# Reshaping a minibinder for a bacterial HigA antidote protein

The starting design is an 80-residue minibinder that lays two helices against its target, a bacterial addiction module antidote protein of the HigA family.

Target sequence: MTDKIMPPVHPGEILKEEFLEPFGITPNKLAVRIGVPSQRIYEILAGKRSISLDTALRLAKFFGTSHTLWLGLQADYEYQLAEDQGLVEHITAQVCPLEAAR

Starting design: MDERRRELKRISRRIARALRRFAELHREAVEEAYRKARNADGEEKVASIEIFIIKMKIYQRIFMYLLRRYLEYFRILLQQ

The predicted pose of the binder on its target:
């Protein structure tokens, strides 16, 4: 791990900075409004929980976005994290492409 | 050794991915607005355009946030 490498942006950071704070919405209020336990929201905002399809659909409905916004942000986060942790390099070395496997 | 160059390349790839993702989201919103507006009366046409504007503003805000985060990091790396 290196502190000088920018960590990937978790979608919870986007939810906090671009939705909750500008609209003055608390995590508890969001949880009530989209019908999920408040713990789920707090964990997402802390970067400790992924945005599932269920959460993405609820956020999309509430904020008027596409659900693919949330799923895409989550997927990009996960890929970048895997990159930073060396997982992508490890898998690339371990798995042989179909075309090369003849 | 050339770690700064590797980090600048990594950030550049992430900016390019963000550009592609938000281009797709913008295209999706345009297509949805077009489909809704062509099948709607006057008030429904206005509503569909308002929804489109809201989506475009949201996506632009998120894209600019990501870009600002990446540019902050670019500046740090260029000072090394």
């Amino acid at each position: 791990m290196t502190d000088k490498i920018m960590p990937p942006v978790h979608p919870g950071e986007i939810l906090k900075e671009e939705f909750l704070e500008p609209f003055g919405i608390t995590p508890n209020k969001l949880a009530v409004r989209i019908g999920v336990p408040s713990q789920r929201i707090y964990e997402i905002l802390a970067g400790k929980r992924s945005i599932s399809l269920d959460t993405a659909l609820r956020l999309a409905k509430f904020f008027g976005t596409s659900h693919t916004l949330w799923l895409g942000l989550q997927a990009d986060y996960e890929y970048q994290l895997a990159e930073d942790q060396g997982l992508v390099e490890h898998i690339t070395a371990q798995v042989c492409p179909l075309e090369a496997a003849r | 050794m050339d770690e700064r160059r590797r980090e600048l390349k990594r950030i550049s790839r992430r900016i390019a991915r963000a550009l592609r993702r938000f281009a797709e989201l913008h295209r999706e919103a345009v297509e949805e607005a077009y489909r809704k507006a062509r099948n709607a009366d006057g008030e429904e046409k206005v509503a569909s355009i308002e929804i489109f504007i809201i989506k475009m503003k949201i996506y632009q805000r998120i894209f600019m946030y990501l870009l600002r985060r990446y540019l902050e990091y670019f500046r740090i790396l260029l000072q090394q």

Helix 1 of the binder turns several arginines toward the target's Asp76, Glu83 and Asp84. Helix 2 covers a hydrophobic patch formed by the target's Val9, Ile14, Phe19 and Leu69, then reaches its N-terminal loop. All structures and outcomes here are computed predictions about the interface, not measurements.

## Round 1: L25W and I62E

The binder's Leu25 rests on target Leu69, and its Ile62 sits among target Ile14, Phe19 and Leu69. Do L25W and I62E compromise predicted binding?

Result: Yes, severely, and the starting design stays. The variant finds no reliable placement on the target. Burying a charge in a hydrophobic patch is probably costly, though the bulky tryptophan may also be responsible.

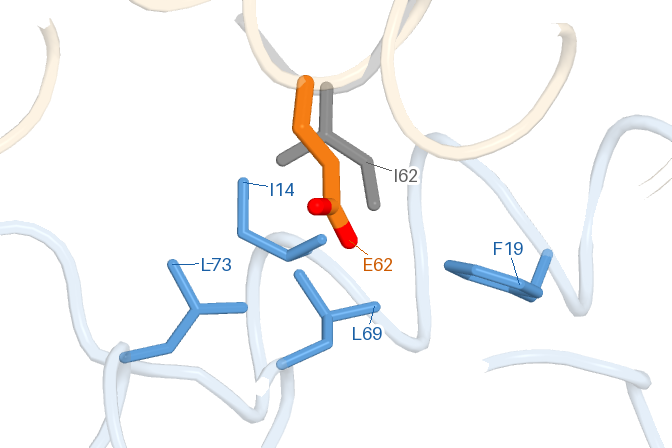
I62E in the variant overlaid on the earlier pose, near target Ile14, Phe19, Leu69 and Leu73, with the old side chain gray, the new one orange and target residues blue. Dashes in these pictures mark polar contacts in a single prediction; some don't hold up in repeat predictions, and the text doesn't count them.

## Round 2: R10K, Y73E and I76R

The binder's Arg10 pairs with target Asp84, Tyr73 lies along and hydrogen-bonds to the backbone of target Lys4 to Met6, and Ile76 has no steady partner. Can R10K, Y73E and I76R be regarded as beneficial?

Result: Yes, predicted binding improves, and this becomes the best design so far. Lys10 keeps the salt bridge and adds contact with target Ile5. Glu73 retains a backbone hydrogen bond to target Met6, while Arg76 bonds to the backbone of target Thr2 and Lys4. A broader hold on the loop may explain the gain, but no single substitution can be credited.

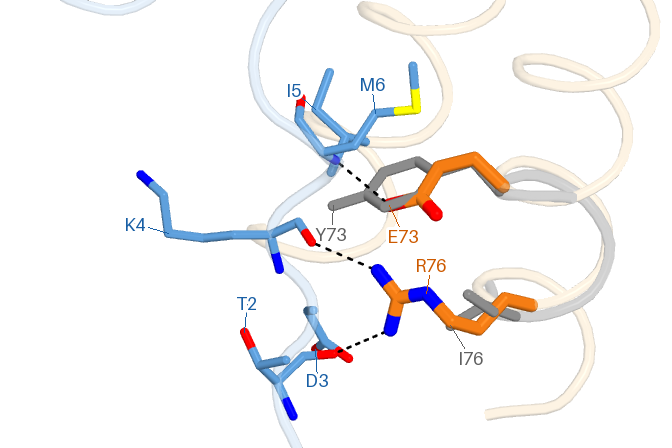
Y73E and I76R beside target Thr2 through Met6.

## Round 3: I62M

The binder's Ile62 touches target Ile14, Phe19 and Leu69. Might I62M make this a weaker binder?

Result: Yes, a much weaker one in the prediction, so Ile62 stays. Methionine keeps target Ile14 and Leu69 and reaches Leu73, but loses Phe19. The site seems to suit a compact, branched side chain better than a long, flexible one.

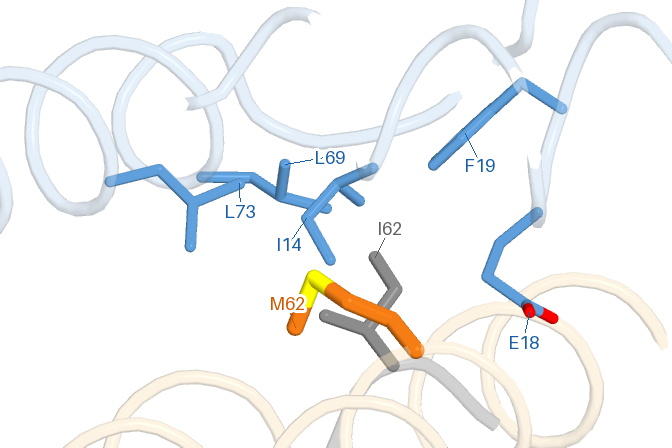
I62M among target Ile14, Phe19, Leu69 and Leu73.

## Round 4: R17M

The binder's Arg17 lies against target Asp76 and Tyr79 without forming a salt bridge. Does R17M compromise binding?

Result: It doesn't; it strengthens predicted binding and joins the best design so far. Met17 keeps both contacts and adds target Gln80, while binder Ile11 now meets target Ile5. The arginine was apparently serving as a packing surface, a job methionine can do without a charge.

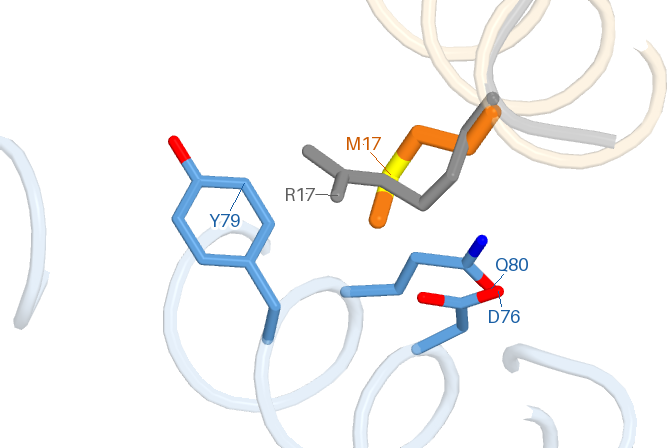
R17M beside target Asp76, Tyr79 and Gln80.

## Round 5: R14D, R61H and Y65N

The binder's Arg14 links the target's N-terminal loop with its Gln80 and Asp84. Binder Arg61 pairs with target Glu18, and Tyr65 spreads over target Glu13, Ile14, Glu17 and Glu18. Can R14D, R61H and Y65N help engage the target?

Result: No, they are predicted to be highly detrimental and are discarded. No dependable bound arrangement emerges. Placing aspartate near target Asp84 and removing a broad aromatic surface are both plausible causes.

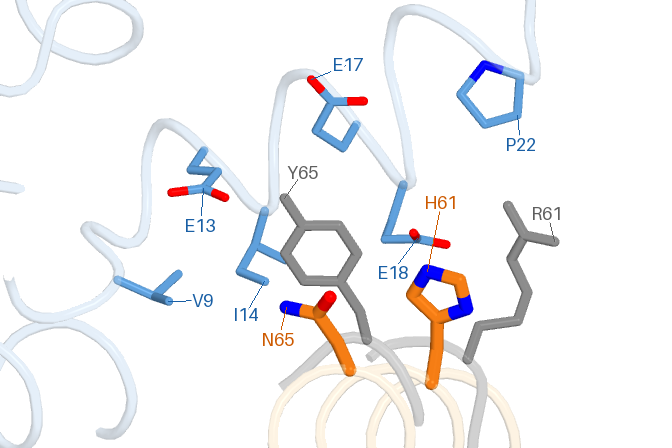
Y65N and R61H in the variant overlaid on the earlier pose, near target Glu13, Ile14, Glu17 and Glu18.

## Round 6: R4A, R61K and E73M

The binder's Arg4 has no lasting contact, Arg61 pairs with target Glu18, and Glu73 touches target Ile5 and Met6, bonding to the latter's backbone. Would R4A, R61K and E73M weaken the binder?

Result: Yes, predicted binding is far weaker, and none is kept. Ala4 makes no contact and Lys61 preserves the salt bridge. Met73 still touches the loop but loses its hydrogen bond to target Met6, as does binder Arg14. A loosened loop is a likely cause, though the substitutions are not tested separately.

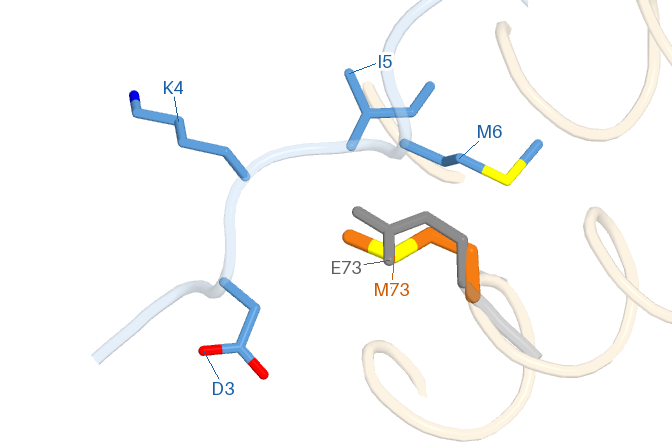
E73M beside target Asp3 through Met6.

## Round 7: R4K and E7Q

The binder's Arg4 has no steady partner, while Glu7 touches target Lys4 and Ile5 and bonds to the Ile5 backbone. Do R4K and E7Q compromise binding?

Result: They don't; predicted binding is stronger, and both enter the best design so far. Binder Lys4 remains free. Gln7 stays against target Ile5 and bonds to the backbone of target Asp3, which also gains a salt bridge from binder Arg76. Removing a negative charge near Asp3 may help, though R4K could contribute.

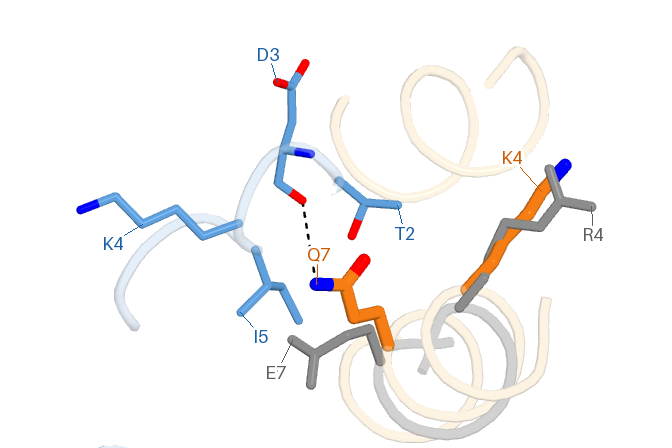
E7Q and R4K, shown with target Thr2 through Ile5.

## Round 8: K55M, R61A and R69K

The binder's Lys55 leans on target Thr65, Arg61 bonds to target Glu18, and Arg69 touches target Met6 while pairing with Glu13. Can K55M, R61A and R69K be considered beneficial?

Result: No, they lower predicted binding and are dropped. Met55 only grazes target Gly64, and Ala61 scarcely reaches Glu18. Lys69 keeps its salt bridge but leaves Met6. All three positions lose contact, so this round cannot single one out.

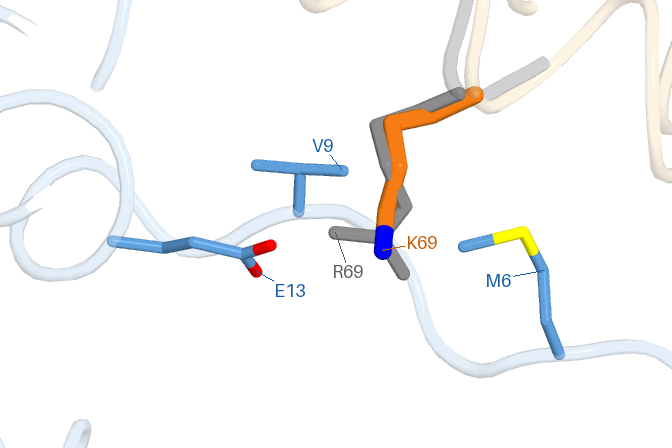
R69K near target Met6, Val9 and Glu13.

## Round 9: R61A

The binder's Arg61 forms a salt bridge and a backbone hydrogen bond with target Glu18. Does R61A alone make a weaker binder?

Result: Not weaker, just about equivalent in the prediction, and Arg61 is retained. Alanine gives up both bonds, while binder Ile62 gains contact with target Glu18 and Tyr59 with target Thr65. The salt bridge appears dispensable, perhaps because water competes for such charged pairs.

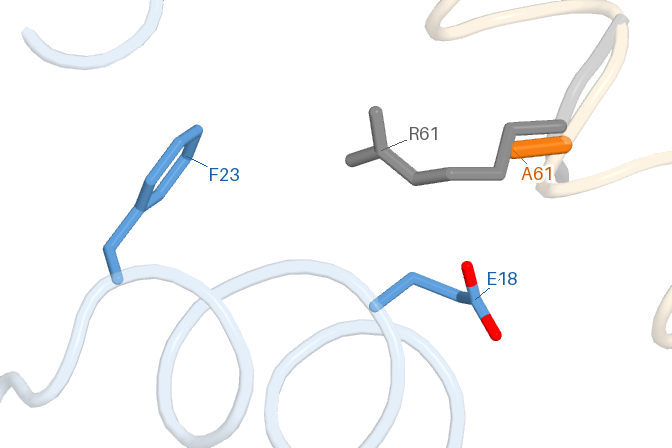
R61A near target Glu18 and Phe23.

## Round 10: Y70N

The binder's Tyr70 lies against target Met6 and Val9, hydrogen-bonding to the Val9 backbone and to target Gln80. Does Y70N compromise binding?

Result: Yes, predicted binding suffers, so Tyr70 stays. Asparagine just brushes target Met6 and makes neither hydrogen bond. It is probably too short to replace a ring that both fills space and positions a hydroxyl between two parts of the target.

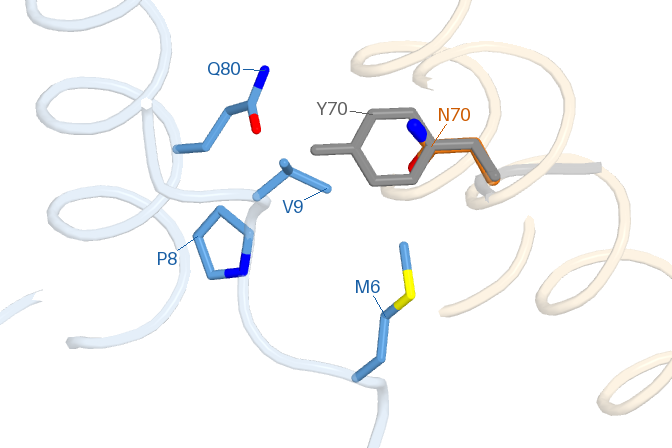
Y70N among target Met6, Pro8, Val9 and Gln80.

## Round 11: H26N

The binder's His26, on helix 1, has no steady contact with the target. Can H26N be regarded as beneficial?

Result: No, it is predicted to be detrimental and is set aside. Asn26 makes no contact either, but binder Phe22 loses target Leu69 and Leu73. The effect may be indirect, since asparagine is a poor helix former; the contacts do not settle it.

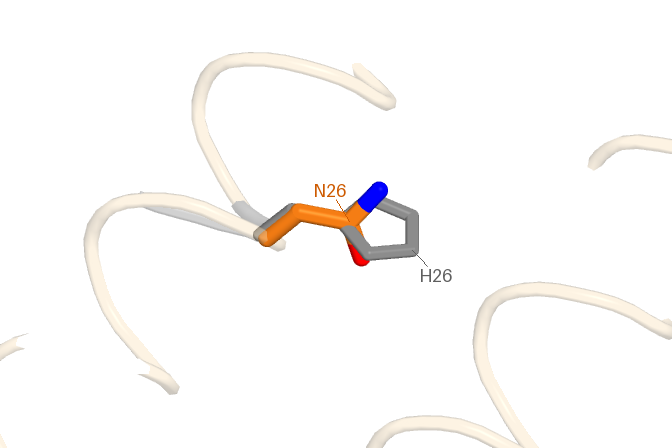
H26N, with no target residue close enough to be drawn.

## Round 12: I51A, I62V and R69K

The binder's Ile51 has no regular partner, Ile62 meets target Ile14, Phe19 and Leu69, and Arg69 contacts target Met6 and Glu13. Might I51A, I62V and R69K weaken binding?

Result: Predicted binding is about the same, and the best design so far is unchanged. Ala51 stays free, and Lys69 keeps only the Glu13 salt bridge. Val62 trades target Leu69 for Leu73 but, unlike methionine, holds Phe19, which supports a preference for compact branching. Binder Phe22 again loses both target leucines, so that loss is not always costly.

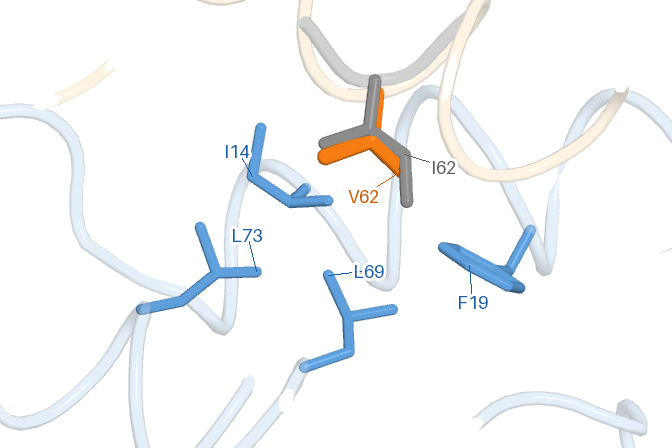
I62V among target Ile14, Phe19, Leu69 and Leu73.

## Round 13: K55M

The binder's Lys55 rests against target Thr65. Does K55M by itself compromise binding?

Result: Yes, predicted binding declines, and Lys55 stays. Methionine only skims target Gly64 and Ser66, and binder Tyr59 loses its hydrogen bond to the Ser66 backbone. Lysine may suit this polar loop better, and K55M could account for the decline in round 8.

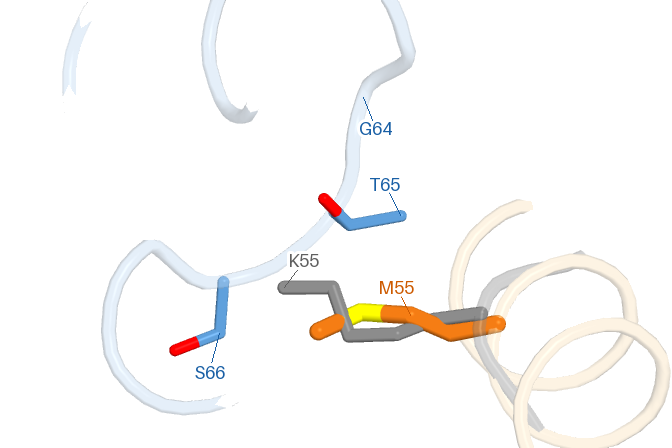
K55M beside target Gly64, Thr65 and Ser66.

## Round 14: Q79N

The binder's Gln79, near the end of helix 2, makes no steady target contact. Can Q79N be counted as beneficial?

Result: No, it is inconsequential in the prediction and is not carried forward. Asn79 is also unengaged, and binder Arg69 slips off target Met6. A similar side chain outside the interface probably changes little.

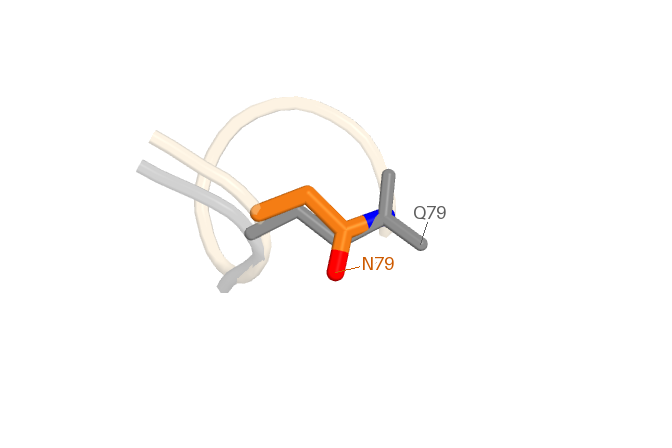
Q79N, with no target residue near enough to be shown.

## Round 15: L77F

The binder's Leu77, on helix 2, has no consistent partner on the target. Would L77F make this a weaker binder?

Result: Yes, it is predicted to be weaker, so Leu77 remains. Phe77 gains no steady contact, while binder Gln7, Ile11 and Arg14 lose contacts with target Asp3, Ile5 and Pro8, respectively. The larger ring may indirectly disturb how the loop sits.

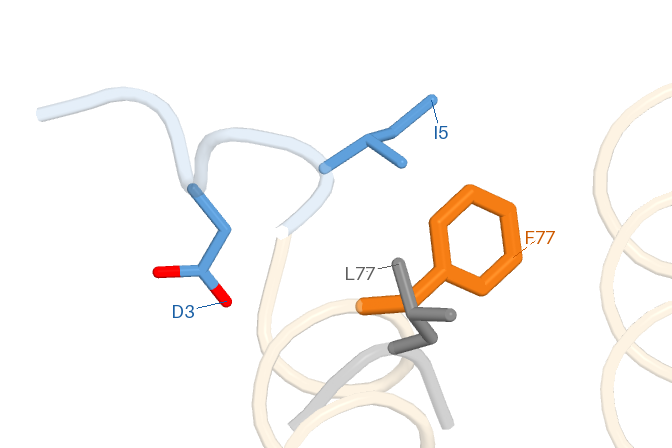
L77F near target Asp3 and Ile5.

## Round 16: R14L, F22I and E73L

The binder's Arg14 contacts target Met6, Pro8, Gln80 and Asp84, Phe22 covers target Leu69 and Leu73, and Glu73 bonds to the target's Met6 backbone. Do R14L, F22I and E73L compromise binding?

Result: Yes, predicted binding falls sharply, and all are dropped. Leu14 keeps only target Gln80, Ile22 has no steady contact, and Leu73 touches target Met6 without a hydrogen bond. Lost polar anchors and lost packing could both contribute.

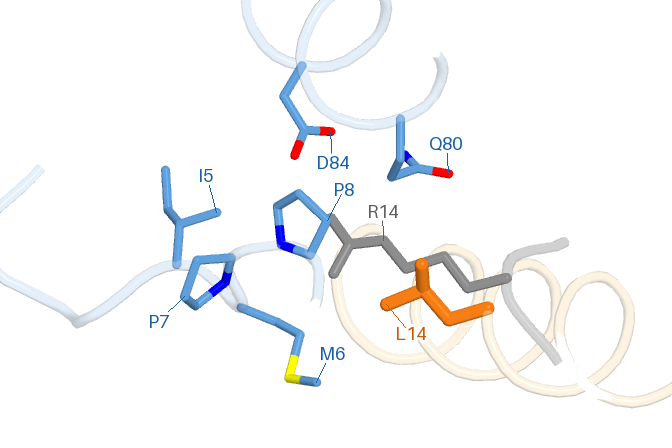
R14L near target Met6, Pro8, Gln80 and Asp84.

## Round 17: R21M

The binder's Arg21 lies over target Gly72 and forms a salt bridge with target Asp76. Can R21M be regarded as beneficial?

Result: No, it is predicted to be detrimental, and Arg21 stays. Met21 touches target Gly72 and Leu73 but cannot pair with Asp76. Unlike Arg17, this arginine seems to be useful for its charge.

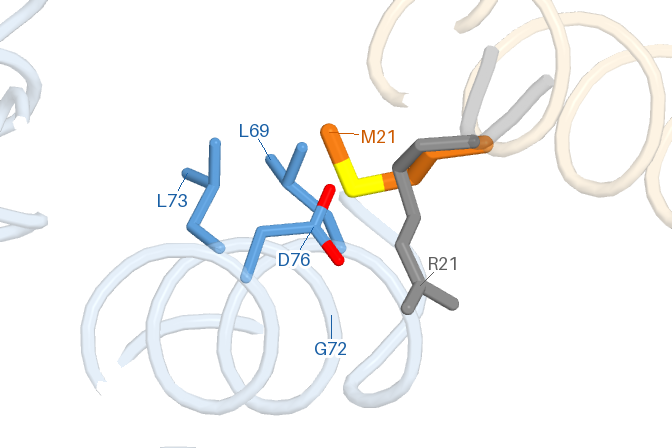
R21M near target Leu69, Gly72, Leu73 and Asp76.

## The best design and what the target favors

The best design overall comes from round 7 and carries R4K, E7Q, R10K, R17M, Y73E and I76R. It is predicted to bind far better than the start, with a confidently modelled interface.

Final design: MDEKRRQLKKISRRIAMALRRFAELHREAVEEAYRKARNADGEEKVASIEIFIIKMKIYQRIFMYLLRRYLEEFRRLLQQ

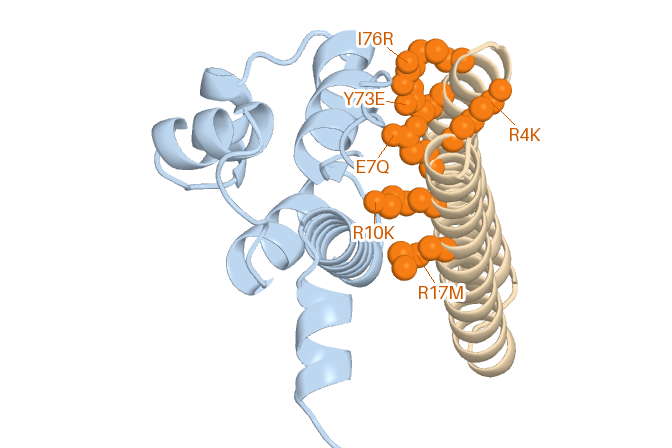
The final complex, with the target pale blue, the binder pale orange and side chains that differ from the start as orange spheres.

The predictions favor a compact, branched hydrophobic residue at binder position 62, facing target Ile14 and Phe19. They favor tyrosine at 70, linking target Val9 and Gln80, methionine at 17 against target Tyr79 and Gln80, and lysine at 55 beside target Thr65. Binder Phe22 and Tyr65 supply further aromatic packing, though neither is changed alone.

Positive charge is favored at binder position 21, opposite target Asp76, and probably at 14, opposite Asp84, whereas the charge at 61 appears optional. The target's N-terminal loop seems to want side chains that hydrogen-bond to its backbone, as binder Gln7, Arg14, Glu73 and Arg76 do.

The predictions argue against methionine at binder positions 21, 55 and 62, and asparagine at 70. From combined substitutions only, they also discourage a charge at 62 and purely hydrophobic residues at 14 or 73. Positions without target contacts still need care, since both H26N and L77F weaken predicted binding.